Interviewer: What surface of the target does the binder cover?

Designer: The target is a YqcC-like domain-containing protein, possibly just one domain of it. Our nanobody covers a helical face and the loops and strands beside it. All structures and binding effects here are computed predictions, with no experimental measurement behind them.

Interviewer: The target sequence is: MNTENQVRQILEDIEQAMRDEKLWHATPPEAEAFESKEPFSVDTMSAEQWLQWVLVPRMYALLEAQAPLPTRFAITPYFEVAMPEALRLLSQLQRLDDLLNIED

The starting nanobody is: EVQLQASGGGLVQPGGSLRLSCAASGITLFLSDVSWYRQAPGKQREVVATITMTDVINYQDSVEGRFTISRDMAKNTVYLQMNSLKPEDTAVYFCNARDELRGGKEYWGQGTQVTVSS

A model of the two together, with the target as the first chain:
């Protein structure tokens, strides 16, 4: 229907794919991990930690605030390198990239 | 097209305050690392304040305690509140966004002039 509902659905599907592939965890990284100044927090978090504890929550925050969604969105390449065998998750990340990677 | 617009500069007396705004279109600042830079005549551009995607904030030593960086997610805007301004703060101020979701590509806004003079 609308983009916001599609994003919500994809975020739910990302969580489910992560659970099915045993990448979704109940315990967050230590507080110090969130102090990274590196892209994707590569120095302090694994790719699945960054997805679960940084990106997904911030996407929900944007939806809740009815803030503008990103329109230059391409995260799948990072995960293709980090976890090439996580095919179900990569499929959902590609759906999100395709939906939001809109050029002006 | 990504556009960043810095505004809020002006002429102010020493000890005064200004609030700079960096409003964005084509990029989501809540998912970016945002920095304020300044450049005085004849000097190199230098970083003044940064806020990362995960809300880690850093200031240049010379402005810490006087300047505050913040963001407004709904307005896709980042602010720099500048208090206790000094003549050495005189410069053109620029905002920079580093898009973590596109491999760290950087975008620059047009500058806004801040002049602190008695």
């Amino acid at each position: 229907m609308n983009t916001e509902n599609q994003v919500r659905q994809i975020l739910e599907d990302i969580e489910q794919a992560m659970r099915d592939e045993k990448l979704w965890h109940a315990t967050p990284p230590e507080a110090e991990a969130f102090e990274s100044k590196e892209p994707f927090s590569v120095d302090t978090m694994s790719a699945e930690q960054w997805l679960q504890w940084v990106l997904v929550p911030r996407m929900y925050a944007l939806l809740e605030a009815q803030a503008p969604l990103p329109t230059r969105f391409a995260i799948t390449p990072y995960f293709e390198v980090a976890m090439p065998e996580a095919l179900r998750l990569l499929s959902q990340l590609q759906r999100l990239d395709d939906l939001l990677n809109i050029e002006d | 097209e990504v556009q960043l617009q810095a505004s809020g500069g002006g002429l102010v007396q020493p000890g005064g305050s200004l609030r700079l705004s960096c409003a964005a279109s084509g990029i989501t600042l809540f998912l970016s690392d945002v920095s304020w830079y300044r450049q005085a005549p004849g000097k190199q551009r230098e970083v003044v304040a940064t806020i990362t995607m995960t809300d880690v904030i850093n200031y240049q030593d010379s402005v810490e305690g006087r300047f505050t960086i913040s963001r407004d997610m709904a307005k896709n805007t980042v602010y720099l509140q500048m208090n206790s301004l000094k003549p050495e703060d005189t410069a053109v101020y620029f905002c920079n966004a580093r898009d973590e979701l596109r491999g760290g590509k950087e975008y620059w806004g047009q500058g806004t002039q801040v002049t602190v003079s008695s």

Numbering runs sequentially along each chain, not by an antibody scheme. What happens with D99F and E100P in the binder's CDR3?

Designer: That candidate scores far below the start. E100 packs against target P39 and hydrogen-bonds to the F40 backbone, whereas proline only grazes that loop, and the pose shifts. Neither residue at 99 makes steady contact. The lost bond may matter, but the changes aren't separated.

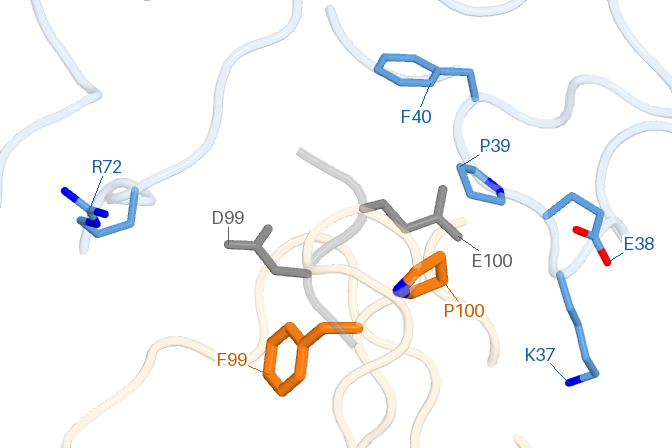
E100P and D99F near target K37 through F40, with old side chains gray, new ones orange and target residues blue. These views use one predicted model apiece and draw its polar contacts as dashes; the discussion ignores those that don't recur across predictions.

Interviewer: What about F30R in CDR1 with Y107H in CDR3?

Designer: They are predicted to weaken binding greatly, leaving no reliable pose. Binder F30 lies against target R58, A61 and L62, while Y107 hardly reaches target R72. A positive charge probably suits that partly greasy, already positive patch poorly.

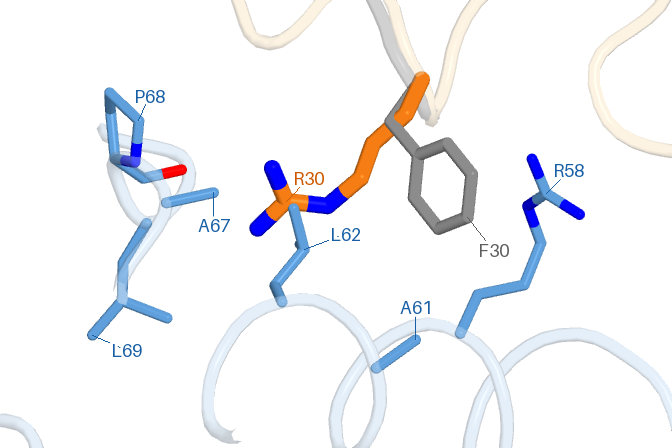
F30R, overlaid on the starting pose, near target R58, A61 and L62.

Interviewer: And F30W with V56R in CDR2?

Designer: This candidate scores above the start and becomes the working design. Tryptophan keeps phenylalanine's contacts and adds a hydrogen bond to the target's R58 backbone, presumably through its ring NH. Binder R56 rests on target E35, as valine does. Either change could contribute.

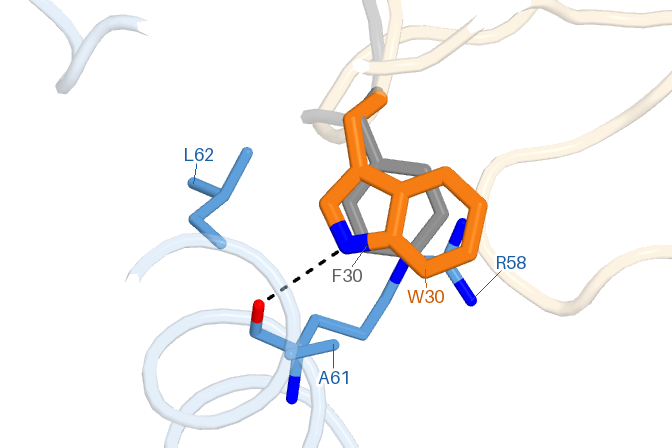
F30W beside target R58, A61 and L62.

Interviewer: How do D33Y in CDR1 and T54I in CDR2 fare?

Designer: They are inferior by the score. Tyrosine gains packing on target K37, but isoleucine lacks the hydroxyl with which binder T54 bonds to the target's F34 backbone. The pose shifts, and W30 loses its added bond. Extra packing apparently doesn't compensate.

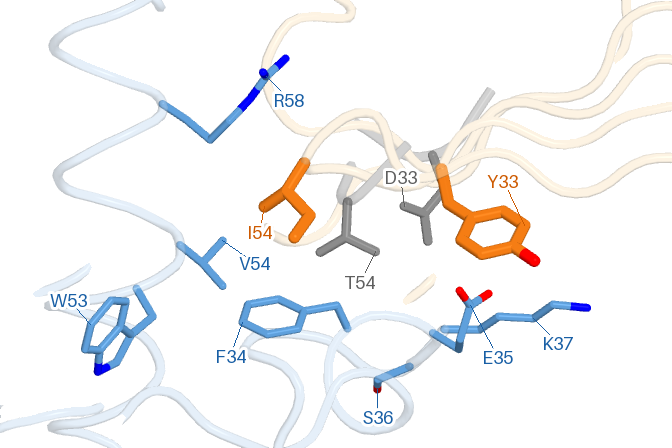
T54I and D33Y near target F34, K37, V54 and R58.

Interviewer: What does G103P in CDR3 do?

Designer: It scores far below the working design. Proline presses on target P39, which glycine only brushes, but binder T28 and W30 lose contacts with the target helix. A stiffer CDR3 may seat the whole nanobody less well.

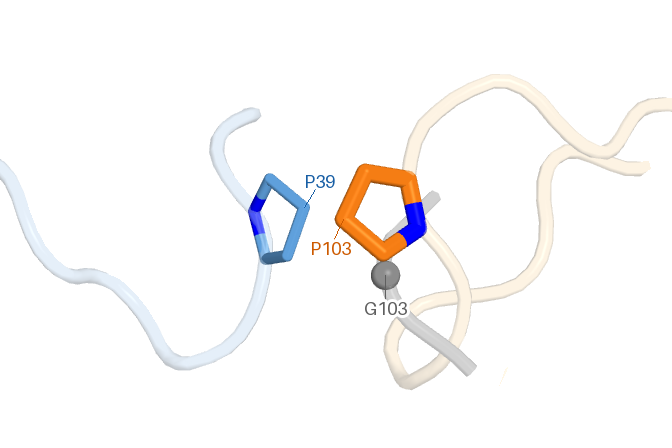
G103P beside target P39.

Interviewer: Take D55N in CDR2 with L101V in CDR3.

Designer: The pair is predicted to weaken binding sharply. Neutral asparagine gives up binder D55's salt bridge with target R58. Valine keeps target F73 and I75 but no longer reaches W50. The salt bridge is a plausible cause, though it isn't tested alone.

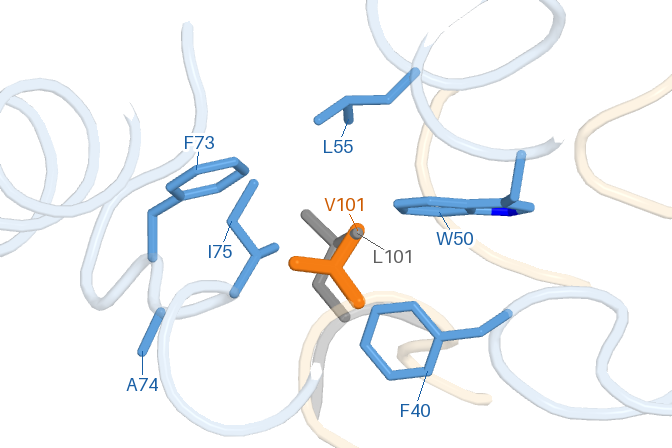
L101V near target W50, F73 and I75.

Interviewer: What about M53D in CDR2 and R102D in CDR3?

Designer: That candidate is far inferior by the score, with no dependable pose. Binder M53 packs against target R58, and R102 against target R72. Acids might seem natural partners for those arginines, but short aspartates probably cannot replace the long chains' packing.

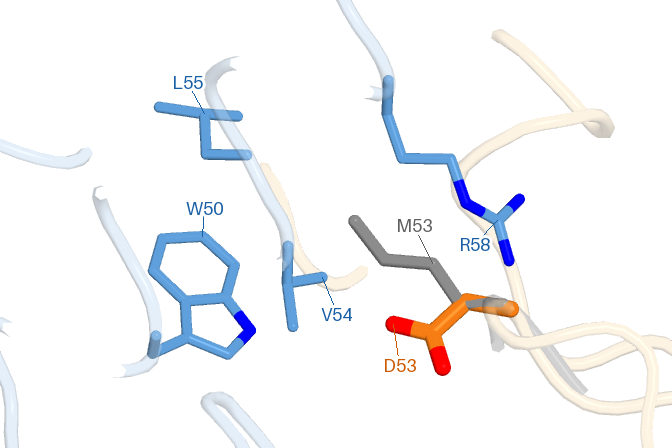
M53D near target W50, V54, L55 and R58.

Interviewer: And L101S alone?

Designer: It is predicted to strengthen binding, so it joins the working design. Leucine touches target W50, F73 and I75. Serine keeps only F73, but its backbone now hydrogen-bonds with the backbone of target A74. A small residue may let CDR3 settle against that strand. Binder M53 also gains target L55.

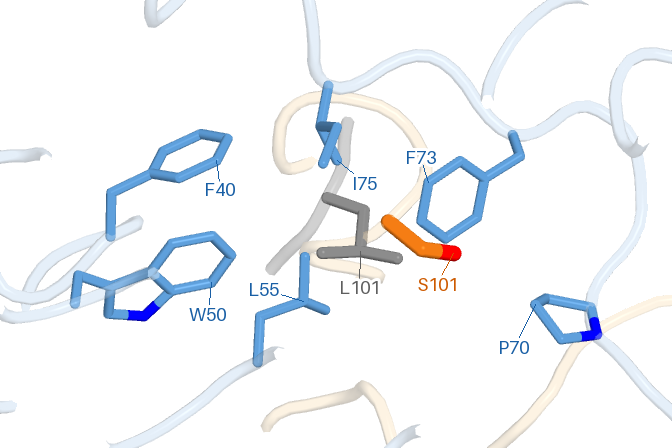
L101S near target W50, F73 and I75.

Interviewer: How about W30Y with M53F?

Designer: Together they score far below the working design. Tyrosine keeps the packing but loses tryptophan's bond to the target's R58 backbone. Phenylalanine retains target W50, V54 and R58 but misses L55, perhaps because a rigid ring fits less well than flexible methionine.

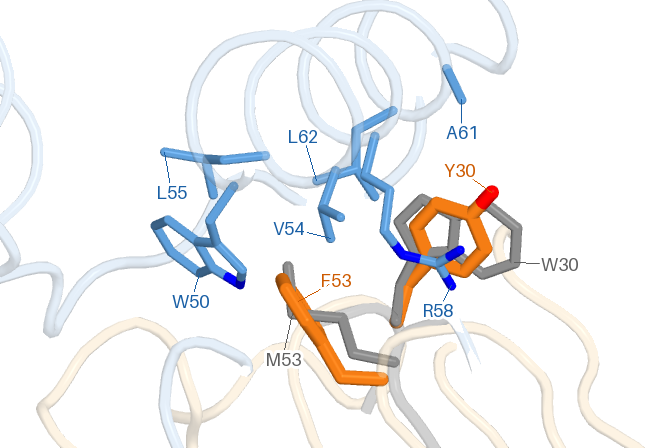
M53F and W30Y near target W50, L55, R58 and L62.

Interviewer: What comes of L31F in CDR1 and T52R in CDR2?

Designer: Binding is predicted to weaken. Phenylalanine adds target L55, R58 and M59 to leucine's L62 and P70. Arginine lies against target K37, where threonine merely skims S36. Crowding or neighboring positive charges could be responsible, but the contacts don't settle it.

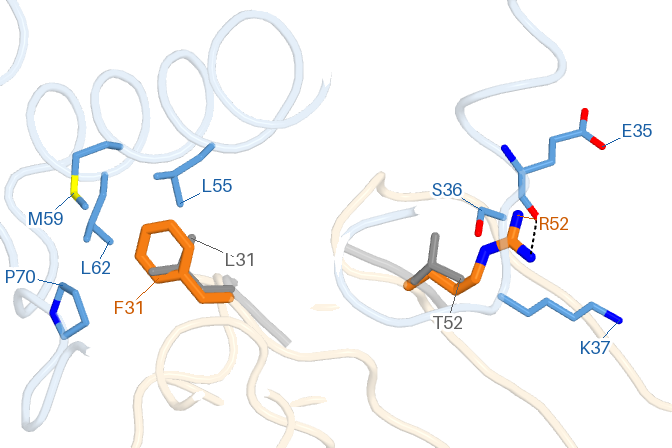
L31F and T52R near target K37, L55, M59, L62 and P70.

Interviewer: And R98L with R102K, both in CDR3?

Designer: They are far inferior by the score, and no convincing pose emerges. Binder R98 hydrogen-bonds to the target's K37 backbone, and R102 to target T71. Leucine's side chain cannot donate such bonds, and lysine offers fewer geometries than arginine, which may explain it.

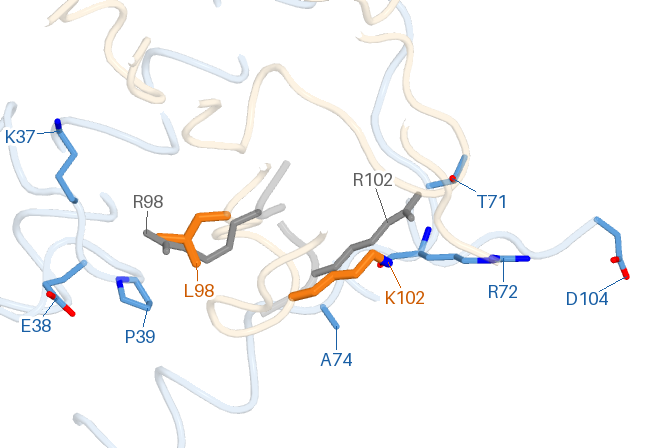
R102K and R98L near target K37, P39, T71 and R72.

Interviewer: What about I27L and T28R in CDR1?

Designer: This candidate scores far below the working design and has no trustworthy pose. Binder I27 has no steady contact, while T28 sits on target L62 and P70. Arginine may be too large and charged for that spot, though I27L could also disturb the loop.

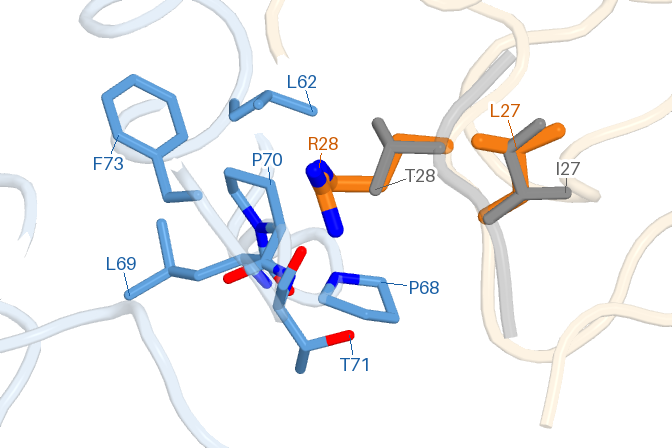
T28R and I27L, overlaid on the working design's pose, near target L62 and P70.

Interviewer: And T28V by itself?

Designer: It scores about level, so threonine stays. Similarly shaped valine touches the same target L62 and P70, suggesting that the hydroxyl is dispensable.

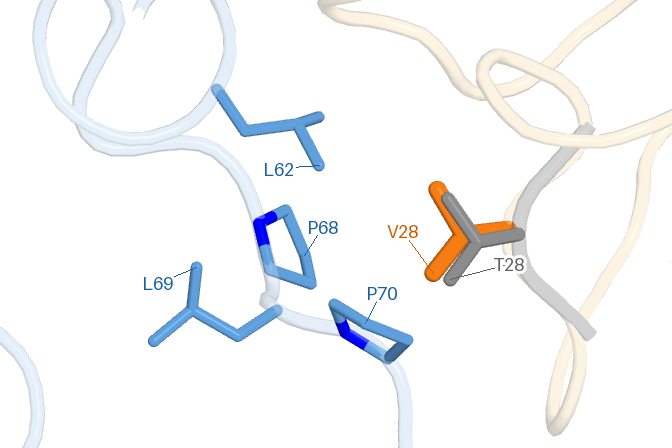
T28V beside target L62 and P70.

Interviewer: What do N58Y in CDR2 and E100D do?

Designer: They are superior by the score, and both enter the working design. Binder N58 scarcely meets target K37, but tyrosine packs along it and hydrogen-bonds to the target's E35 backbone. Aspartate keeps target P39 and the F40 bond while adding W50. Binder L31 gains target M59 and F73, although R102 loses its bonds to target T71.

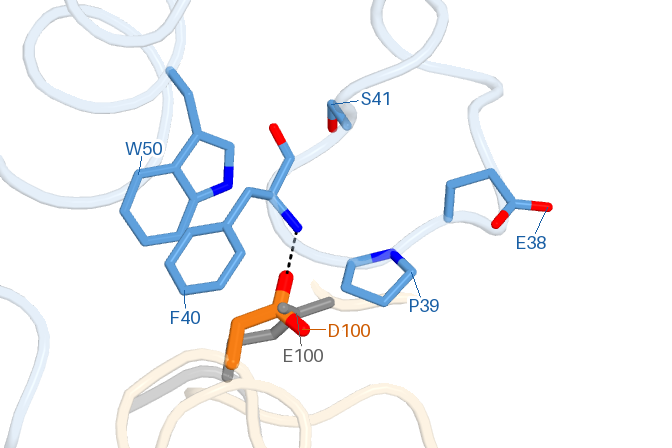
E100D near target P39, F40 and W50.

Interviewer: How do W30R and L31Y fare?

Designer: They are predicted to weaken binding severely, with the pose left unresolved. Arginine again replaces an aromatic ring beside target R58. Tyrosine brings bulk and a hydroxyl where binder L31 nestles among target M59, L62, P70 and F73. Either could be the mismatch.

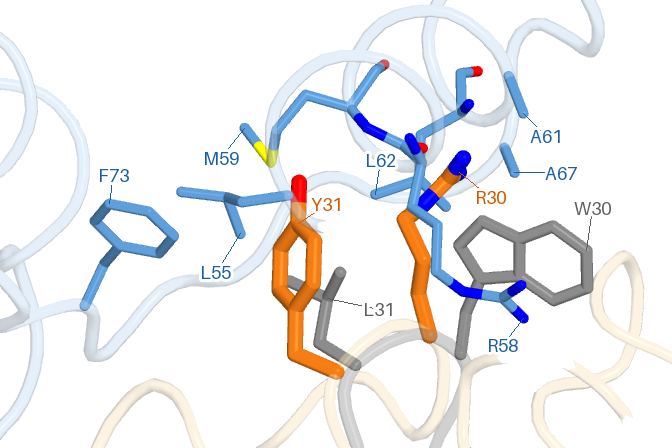
L31Y and W30R, overlaid on the working design's pose, near target R58, M59, L62 and F73.

Interviewer: What about D100E?

Designer: The score is essentially unchanged, and aspartate stays. Glutamate still touches target P39 and W50 but loses the F40 bond, while binder R102 regains target T71. Since this undoes E100D at no clear cost, N58Y probably supplies that pair's gain.

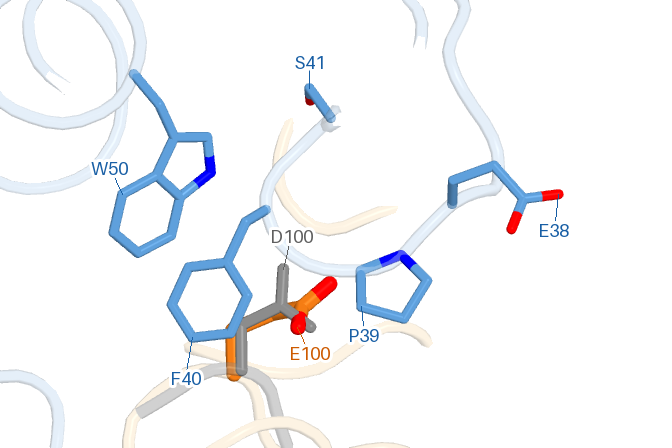
D100E near target P39, F40 and W50.

Interviewer: And L31D with Y58S?

Designer: The candidate falls far below the working design by the score, with no credible pose. Aspartate puts a charge into binder L31's hydrophobic site, and serine removes the ring that lies along target K37. Both plausibly hurt.

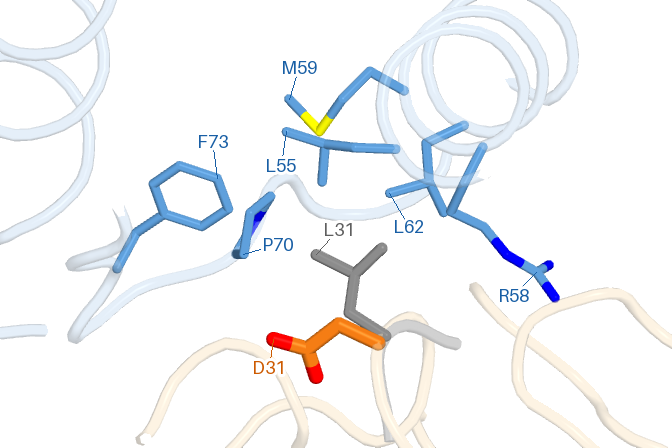
L31D near target L55, M59, L62, P70 and F73.

Interviewer: Which design is best overall?

Designer: The one carrying F30W, V56R, N58Y, E100D and L101S. It scores far above the start, with a confidently predicted interface.

Its sequence is: EVQLQASGGGLVQPGGSLRLSCAASGITLWLSDVSWYRQAPGKQREVVATITMTDRIYYQDSVEGRFTISRDMAKNTVYLQMNSLKPEDTAVYFCNARDDSRGGKEYWGQGTQVTVSS

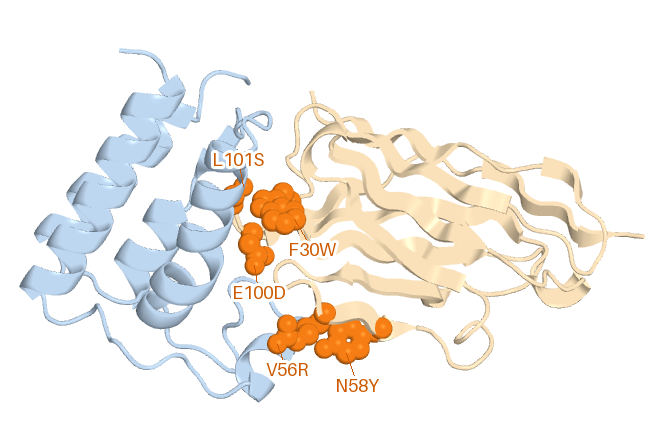
The final complex, with the target pale blue, the binder pale orange and side chains that differ from the start as orange spheres.

Interviewer: What does this target want from a binder?

Designer: Around target R58 and L62, the predictions favor binder W30 for packing and hydrogen bonding, hydrophobic L31, flexible M53 and acidic D55. Along the target's F34 to F40 stretch, they favor backbone hydrogen bonds from binder T54, Y58 and R98, with either acid at binder position 100. At the target strand, they favor small S101, with R102 beside it.

They disfavor charges at binder positions 30 and 31, proline at 100 or 103, and trading hydrogen bonds for bulk. Most of these preferences come from paired changes, so they remain inferences.